Designing a minibinder against a VOC domain-containing protein

The target is a VOC domain-containing protein from Acidobacteriota.

Target sequence (possibly one domain of the protein): MQRLAPIPLILTSETRPGPRGFLLQSSYMFKGLEHTAIASPQPEQLARWYVDHLGFVINFAYDGNYFVKAANGSMLEIIPSDGKAAPQKMKDPGIRHLAISVDDFDRAHDRLKQLGVKFLTEPYNNQGNRLVFFADADGNILHLIHRDKPLP

Starting binder sequence: MDAENMTREELMEMIQNMFSFWLYFNEPDADEEEAERIIERVREEKSDEEIREIYKAVVEAMANDGDVLELLQ

Predicted structure:
């Protein structure tokens, strides 16, 4: 049982009472990441890159901004930039990379090679965690990730 | 990429990238200046053929939980 989690629902509604701040309502004050924004000197071109290479869909656009949505519902917002992108390094401060979850690492890696993606590394396997780093059209760092055992 | 079709510069860039990535996960307290010195020594001291073999060894180590730091020293 336990639990821990939403367990036998004998809530009150009655099924189970809970103090404010507890998880009985299946909601938190902060519900999660709704999207992450990336500034781009060419927003439409970058949005198309995500569509063409990672299979995202442009699900909303306004005033030169684009949302691209992954299969699991996560989103990026691509907004106009007035500045020049600086080269990104793995230890630079800030948002470092986007991890793209895949069910079949070898198939995804082969597909990105066929599409001509710029890889920053060859594949890395650390105890059943498989990664390969690559860059989008603007040089933002991504990696594929497949884990034999999901994180808790 | 096929190592036989890569230039010396391309091989070194990939070796440096893979070493930096490997250190990030396996030796997070590693001295960055020492890491740079290791790469520069490889660049200065190894022939094109030796660098190509080092690249292949690093690729294999990355794929199989090998020790990349040991390979580059």
């Amino acid at each position: 049982m336990q639990r821990l989690a939403p367990i036998p629902l004998i809530l009150t509604s009655e099924t189970r009472p809970g103090p404010r701040g507890f998880l009985l309502q299946s909601s938190y004050m902060f519900k999660g990441l709704e999207h992450t924004a990336i500034a781009s000197p060419q927003p439409e071109q970058l949005a198309r890159w995500y569509v063409d290479h990672l299979g995202f869909v442009i699900n909303f656009a306004y005033d030169g901004n684009y949302f691209v949505k992954a299969a699991n519902g996560s989103m990026l917002e691509i907004i106009p930039s007035d500045g020049k992108a600086a080269p990104q390094k793995m230890k630079d401060p800030g948002i470092r990379h986007l991890a793209i979850s895949v069910d079949d690492f070898d198939r995804a890696h082969d597909r990105l090679k066929q599409l001509g993606v710029k890889f920053l590394t060859e594949p890395y396997n650390n105890q059943g965690n498989r990664l390969v780093f690559f860059a989008d059209a603007d040089g933002n760092i991504l990696h594929l990730i497949h884990r034999d055992k999901p994180l808790p | 990429m096929d190592a036989e079709n890569m230039t010396r510069e391309e091989l070194m860039e990939m070796i440096q990238n893979m070493f930096s990535f490997w250190l990030y996960f396996n030796e997070p307290d590693a001295d960055e200046e020492e890491a740079e010195r290791i790469i520069e020594r490889v660049r200065e001291e190894k022939s094109d053929e030796e660098i190509r073999e080092i690249y292949k060894a690093v690729v294999e180590a990355m794929a199989n939980d090998g020790d990349v730091l040991e390979l580059l020293q």

Every structure and binding outcome here is a computed prediction, and none is measured in the lab.

Step 1. What does M62Y do in the binder's third helix? Result: a predicted gain. The methionine rests against target Y124, while its backbone forms a hydrogen bond with that of target N125. Tyrosine keeps these contacts and also reaches target T121 and P123, and nearby, binder D65 picks up a hydrogen bond to target N126. A broad, rigid side chain probably covers this stretch better than a thin, flexible one. M62Y is carried forward, and this becomes the working design.

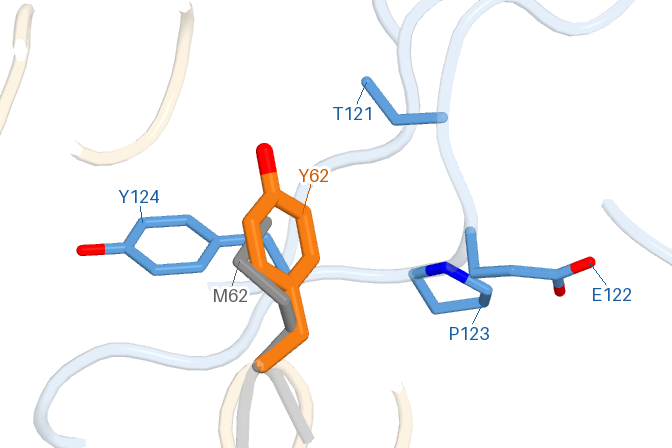
M62Y is shown with the old side chain in gray, the new one in orange, and target T121, E122, P123 and Y124 in blue. Throughout, dashed lines are the polar contacts of just the one model drawn; the text counts only contacts that most of the models share.

Step 2. How does the design respond to N17E, in its first helix? Result: a large predicted loss. Binder N17 forms a hydrogen bond to the backbone of target L120. With glutamate, the binder cannot be placed reliably, so there are no new contacts to read. One plausible cause is that an amide can donate a hydrogen bond to a backbone carbonyl, whereas a charged carboxylate cannot. N17 stays.

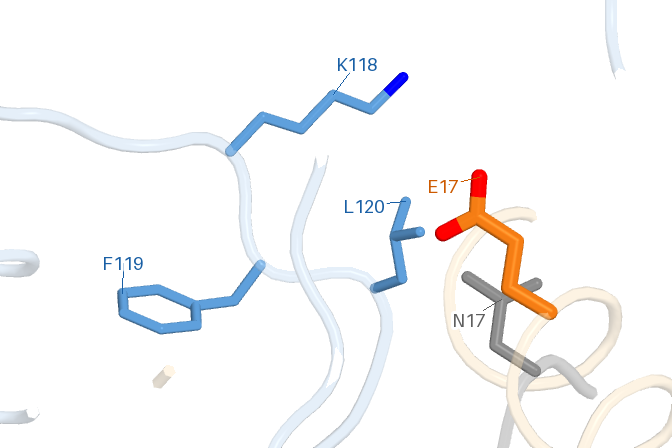
The binder's N17E substitution is shown beside target K118, F119 and L120.

Step 3. What happens when A63F puts an aromatic ring on the third helix? Result: the predicted loss is large. The alanine only grazes target P123 and N125, and the phenylalanine variant has no dependable modelled position on the target. The ring may be too bulky for this spot, though no contacts are available to confirm that. The working design keeps A63.

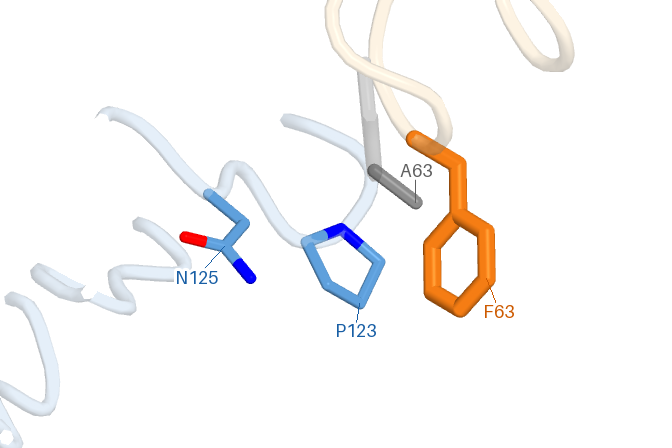
Target P123 and N125 appear alongside the binder's A63F substitution.

Step 4. What comes of F21Y, which adds a hydroxyl to a ring in the first helix? Result: this is a predicted gain. Phenylalanine lies against target M90, T121 and F133, a largely hydrophobic patch, and tyrosine meets the same residues. No new hydrogen bond appears, so the contacts do not explain the improvement. F21Y joins M62Y in the working design.

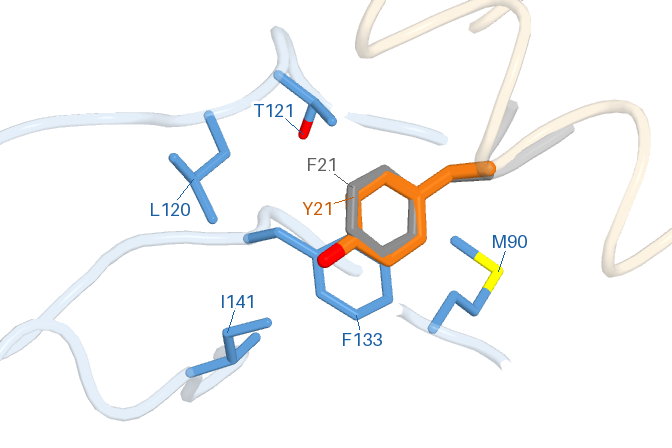
F21Y is drawn with target M90, L120, T121, F133 and I141.

Step 5. How does Y62H, a different ring on the third helix, compare? Result: it brings a large predicted loss. In the current model, binder Y62 spans target T121, E122, P123 and Y124. Histidine preserves the backbone hydrogen bond with target N125, but its packing shrinks to Y124. Its smaller, more polar ring seems a poor cover for the nonpolar parts of this surface. Y62 is retained.

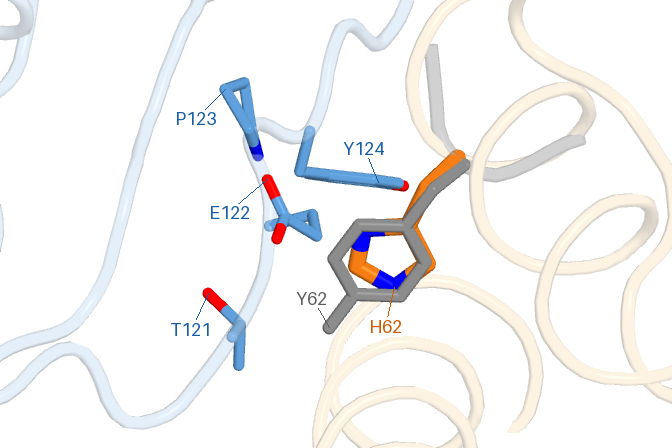
This view of Y62H includes target T121, E122, P123 and Y124.

Step 6. What if Y62F removes just the hydroxyl at that position? Result: the prediction is essentially unchanged. Phenylalanine covers the same run of target residues, T121 through Y124, and the backbone still pairs with target N125. This suggests that the tyrosine contributes mainly through its nonpolar ring and that the hydroxyl is dispensable here. The working design continues with Y62.

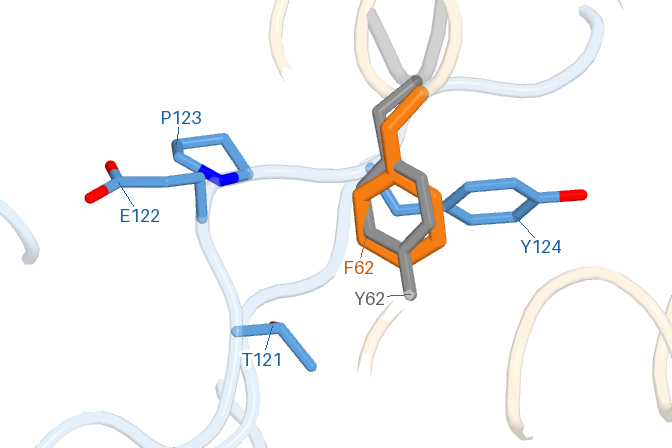
Y62F is shown next to target residues T121 through Y124.

Step 7. What is the effect of D65E, in the loop after the third helix? Result: the design makes a predicted gain. Aspartate forms hydrogen bonds to target N126 and the backbone of target Q127. Glutamate keeps the Q127 bond and now leans against N126 instead of bonding to it, while binder Y62 gives up its contact with target E122. Since the charge is the same, the likely benefit is the extra methylene, which may ease the reach to Q127 and offers some surface to N126. D65E is carried forward with F21Y/M62Y.

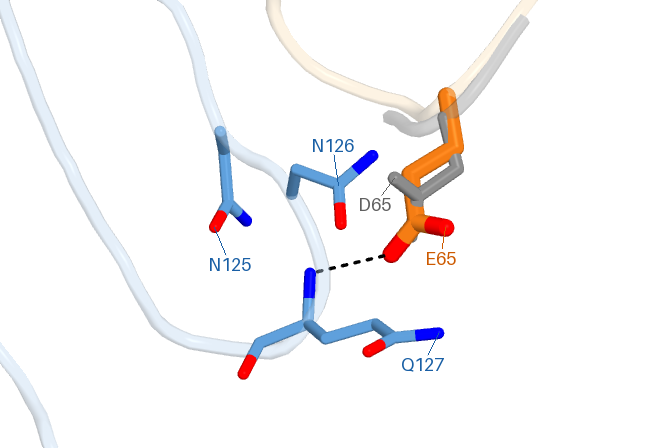
The binder's D65E substitution appears with target N125, N126 and Q127.

Step 8. How does M18L, a swap between hydrophobic residues in the first helix, turn out? Result: a large loss is predicted. Binder M18 sits against target T121 and E122, and with leucine the modelled complex becomes too uncertain to interpret. The residues are similar in size, but leucine branches where methionine is slender and flexible, so the fit here may depend on shape. M18 remains.

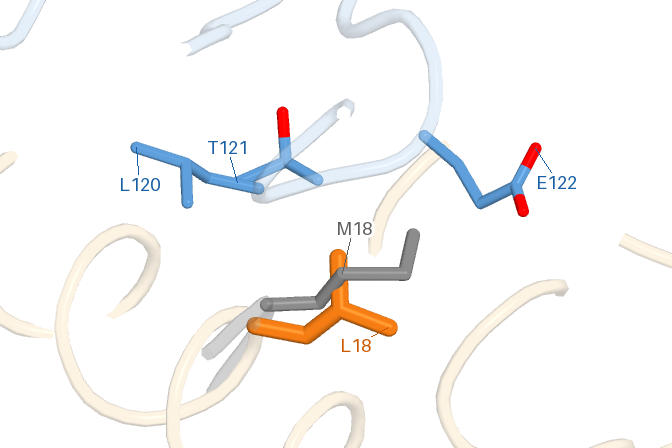
M18L is pictured with target L120, T121 and E122.

Step 9. What does S20F do on the first helix? Result: no appreciable change is predicted. The serine makes only glancing contact with target M90. Although aromatic rings often associate with methionine, this phenylalanine finds no consistent partner on the target, which suggests that the position lies at the margin of the interface. The substitution is not adopted.

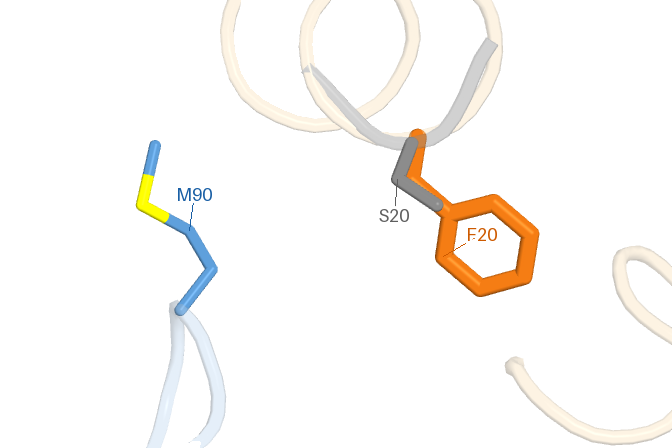
The binder's S20F substitution is drawn with target M90.

Step 10. How does A63Y fare in the third helix? Result: it produces a large predicted loss. Tyrosine, like the alanine it replaces, merely brushes target P123 and N125, so the contacts offer no clear cause. Taken with A63F, the outcome suggests that a bulky ring is hard to accommodate here, with or without a hydroxyl. Alanine stays in place.

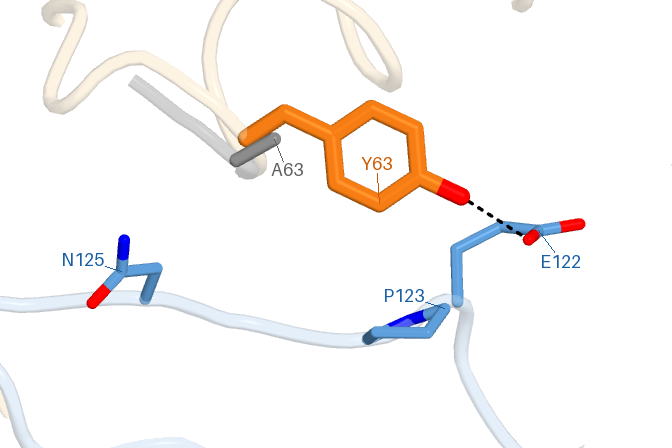
A63Y is shown with target E122, P123 and N125.

Step 11. What follows when F25D exchanges a ring for an acid in the first helix? Result: a large predicted loss. In the working design, F25 nestles against target Y124 and F133, whereas aspartate hardly reaches Y124. The effects spread, as binder N26 loses its hydrogen bond to target Y124 and binder Y62 loses its backbone bond with target N125. A short, charged side chain is probably ill suited to this aromatic patch, and the phenylalanine may also help seat the neighbouring contacts. F25 is kept.

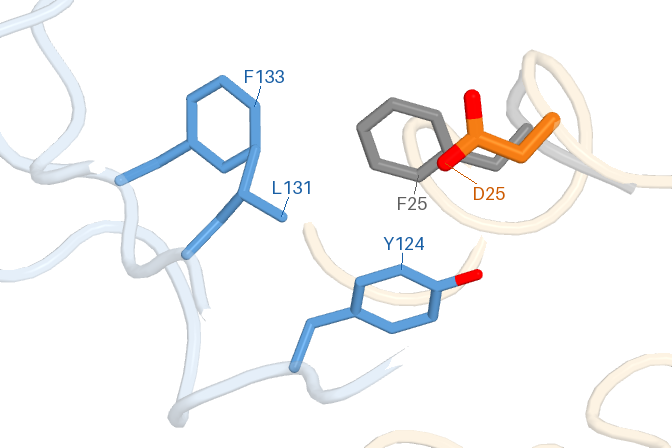
Target Y124, L131 and F133 are drawn with the binder's F25D substitution.

Step 12. What about Y21L, which puts an aliphatic side chain on the first helix? Result: the prediction is a loss. Leucine still meets target M90 and F133 but lacks the tyrosine's contact with target T121. The backbone hydrogen bond from binder P28 to target K91 also disappears. Hydrophobic character seems to do only part of the job here, since both phenylalanine and tyrosine reach across the whole patch. The working design holds on to Y21.

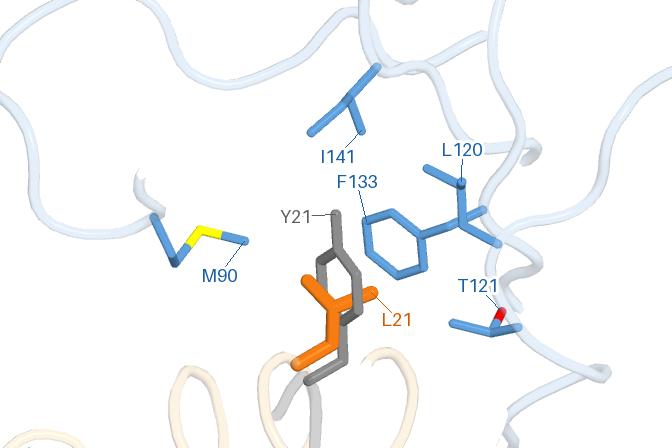
Y21L appears among target M90, L120, T121, F133 and I141.

Step 13. How does the third helix take Y62I? Result: predicted binding stays about level. At this stage binder Y62 rests on target T121 and Y124, while isoleucine contacts E122, P123 and Y124 and keeps the backbone bond with N125. Around target Y124, the backbone of binder M18 gains a hydrogen bond, binder Y21 makes new contact, and binder N26 loses its bond. Binder M14 also lets go of target E122. These shifts may offset one another, and a branched hydrophobic residue can apparently stand in for the ring. Y62 stays.

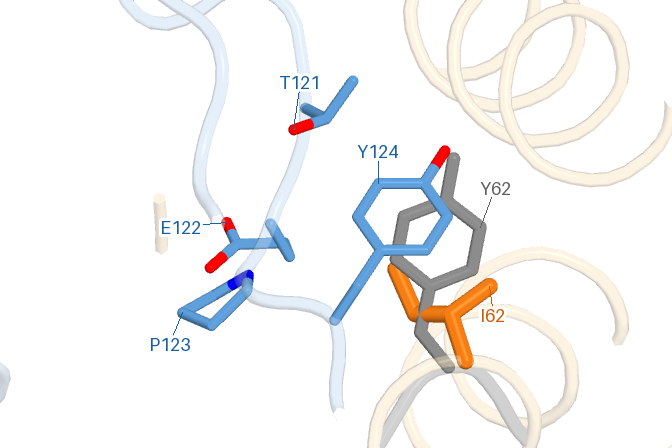
The close-up of Y62I shows target T121, E122, P123 and Y124.

Step 14. What happens when N17Q lengthens an amide side chain in the first helix? Result: the design takes a large predicted loss. Glutamine retains the asparagine's hydrogen bond to the backbone of target L120 and even adds packing against that residue, so the contacts alone do not account for the outcome. Perhaps the longer chain can make the bond only with some strain. N17 is retained.

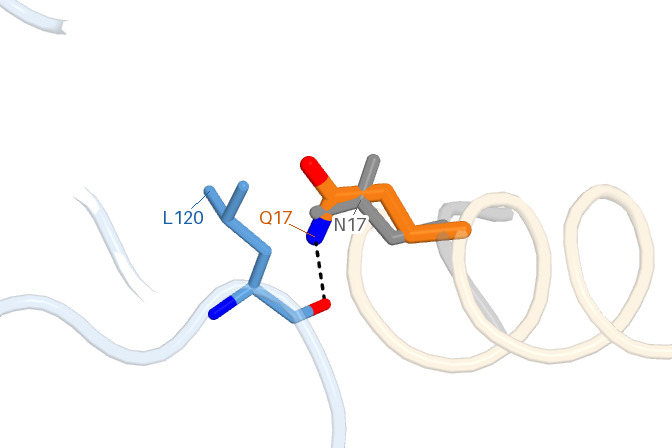
N17Q is shown beside target L120.

Step 15. What does S20L bring to the first helix? Result: neither a clear gain nor a clear loss is predicted. Serine skims target M90, and leucine forms no lasting contact with the target. As with S20F, the added hydrophobic surface seems to go unused. The working design keeps its serine.

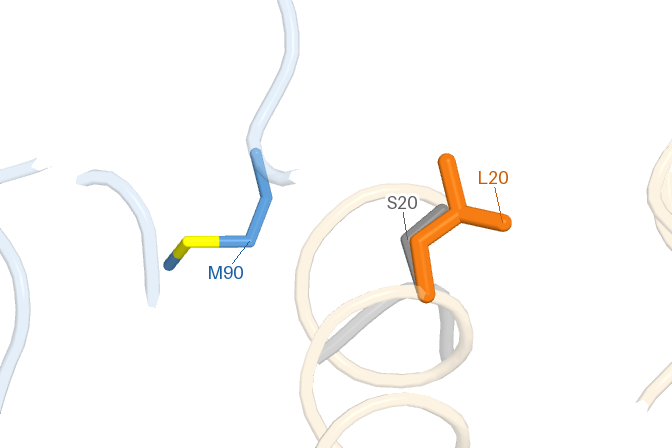
Target M90 is pictured with the binder's S20L substitution.

Step 16. How does Y62K, which adds a positive charge to the third helix, perform? Result: a large predicted loss follows. Tyrosine lies on target T121 and Y124 and pairs its backbone with N125, but the lysine variant yields no trustworthy arrangement of the complex. Target E122 is nearby, yet any attraction to it appears unable to replace a substantial hydrophobic side chain. That reading also fits the histidine result. Y62 remains.

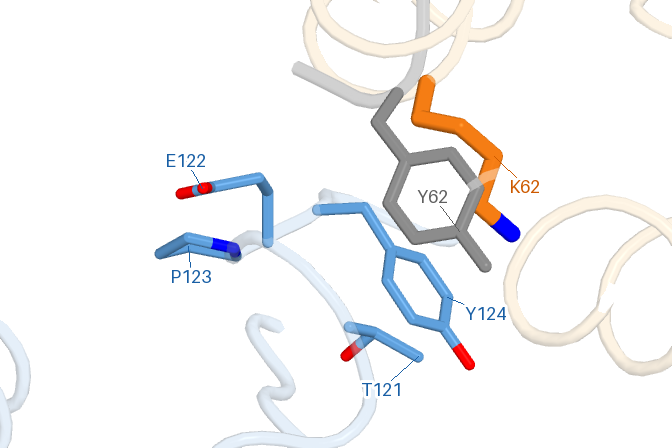
Y62K is drawn with target residues T121 through Y124.

Step 17. What is the outcome of M14E, in the first helix? Result: the prediction shows a large loss. Methionine lies along target L120, T121 and E122. Glutamate gives up that packing and puts its negative charge close to that of E122, so repulsion is a likely cause. Binder Y62 also loses its backbone bond with target N125, and a new contact between binder F25 and target L131 does not make up the difference. M14 is kept.

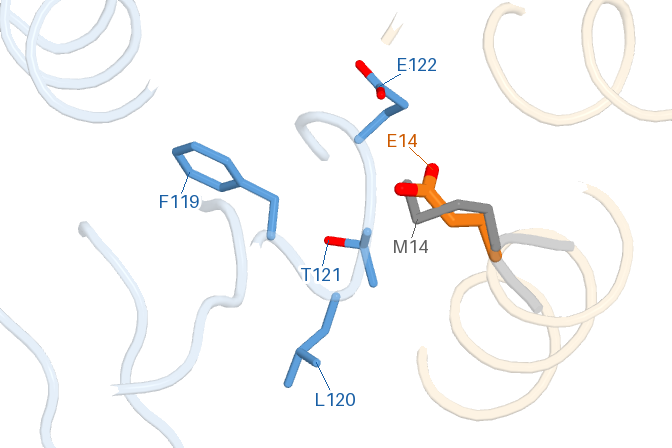
M14E appears with target F119, L120, T121 and E122.

Step 18. What does an added hydroxyl do in F25Y, also in the first helix? Result: a predicted loss. Both rings sit against target Y124 and F133, so the contacts leave the difference unexplained. The hydroxyl may be partly buried without a good partner. The same chemical change gives a predicted gain at binder position 21, which shows how much the surroundings matter. F25 stays.

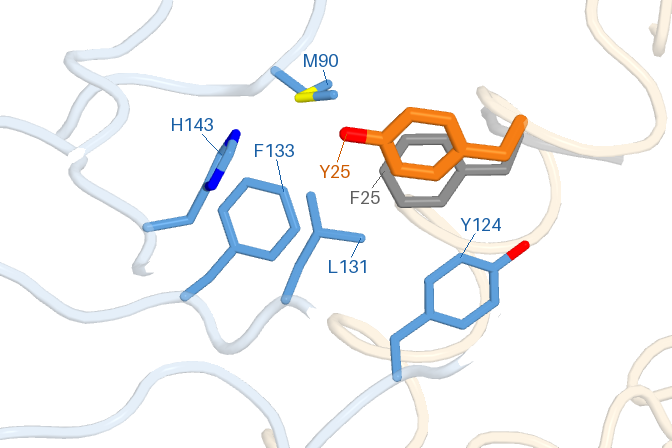
F25Y is shown with target M90, Y124, L131, F133 and H143.

Step 19. How does Y62F in the third helix compare now that the binder carries E65? Result: the predicted effect is roughly neutral. Tyrosine touches target T121 and Y124, and phenylalanine adds E122 and P123 while preserving the backbone bond with N125. The wider contact brings no evident advantage, and the hydroxyl again seems to matter little. The working design keeps Y62.

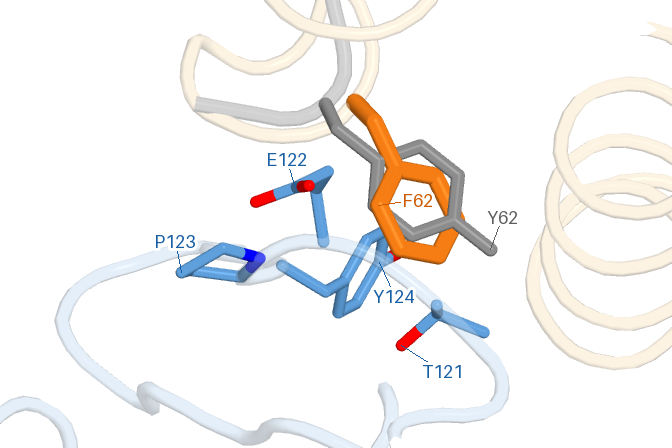
Y62F is shown with the old binder overlaid on the new pose, beside target T121, E122, P123 and Y124.

The best design overall carries F21Y/M62Y/D65E. It shows a large predicted gain over the start, and its interface is modelled with confidence.

Final binder sequence: MDAENMTREELMEMIQNMFSYWLYFNEPDADEEEAERIIERVREEKSDEEIREIYKAVVEAYANEGDVLELLQ

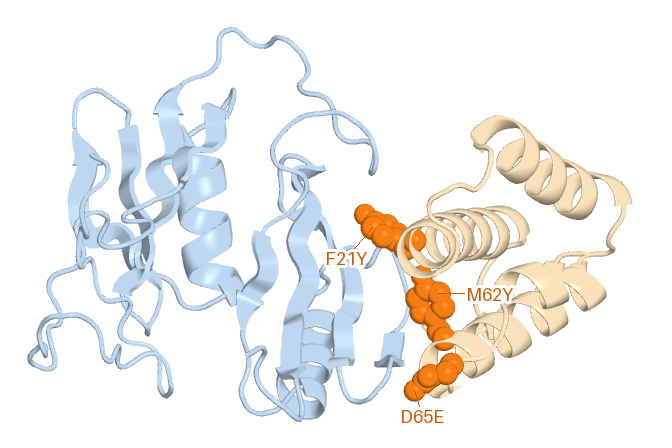
The whole final complex is shown with the target in pale blue, the binder in pale orange, and the side chains that differ from the start as orange spheres.

What does this target want from a binder? The predictions favor hydrophobic cover and well-placed hydrogen bonds along target L120 through Q127 and the adjoining M90 and F133. On the binder's first helix, that means methionines at 14 and 18 against target T121 and E122, and asparagine at 17 for the target L120 backbone. Binder positions 21 and 25 do best with aromatic rings, tyrosine at 21 and phenylalanine at 25.

At binder position 62, the predictions favor an aromatic or branched hydrophobic side chain against target Y124, with the backbone paired to target N125. Tyrosine, phenylalanine and isoleucine serve about equally. At binder position 65, glutamate is preferred to aspartate beside target N126 and Q127. The final model also places binder M1, Y55 and V59 at target E122, binder Y24 at target M90, binder N26 at target Y124 and binder P28 at target K91, though no substitution tests those positions.

The predictions argue against acids at binder positions 14, 17 and 25, histidine or lysine at 62, bulky rings at 63 and leucine at 21. Even the conservative N17Q and M18L bring large predicted losses, so length and shape appear to matter alongside chemical class. Extra hydrophobic bulk at binder position 20 offers no predicted benefit.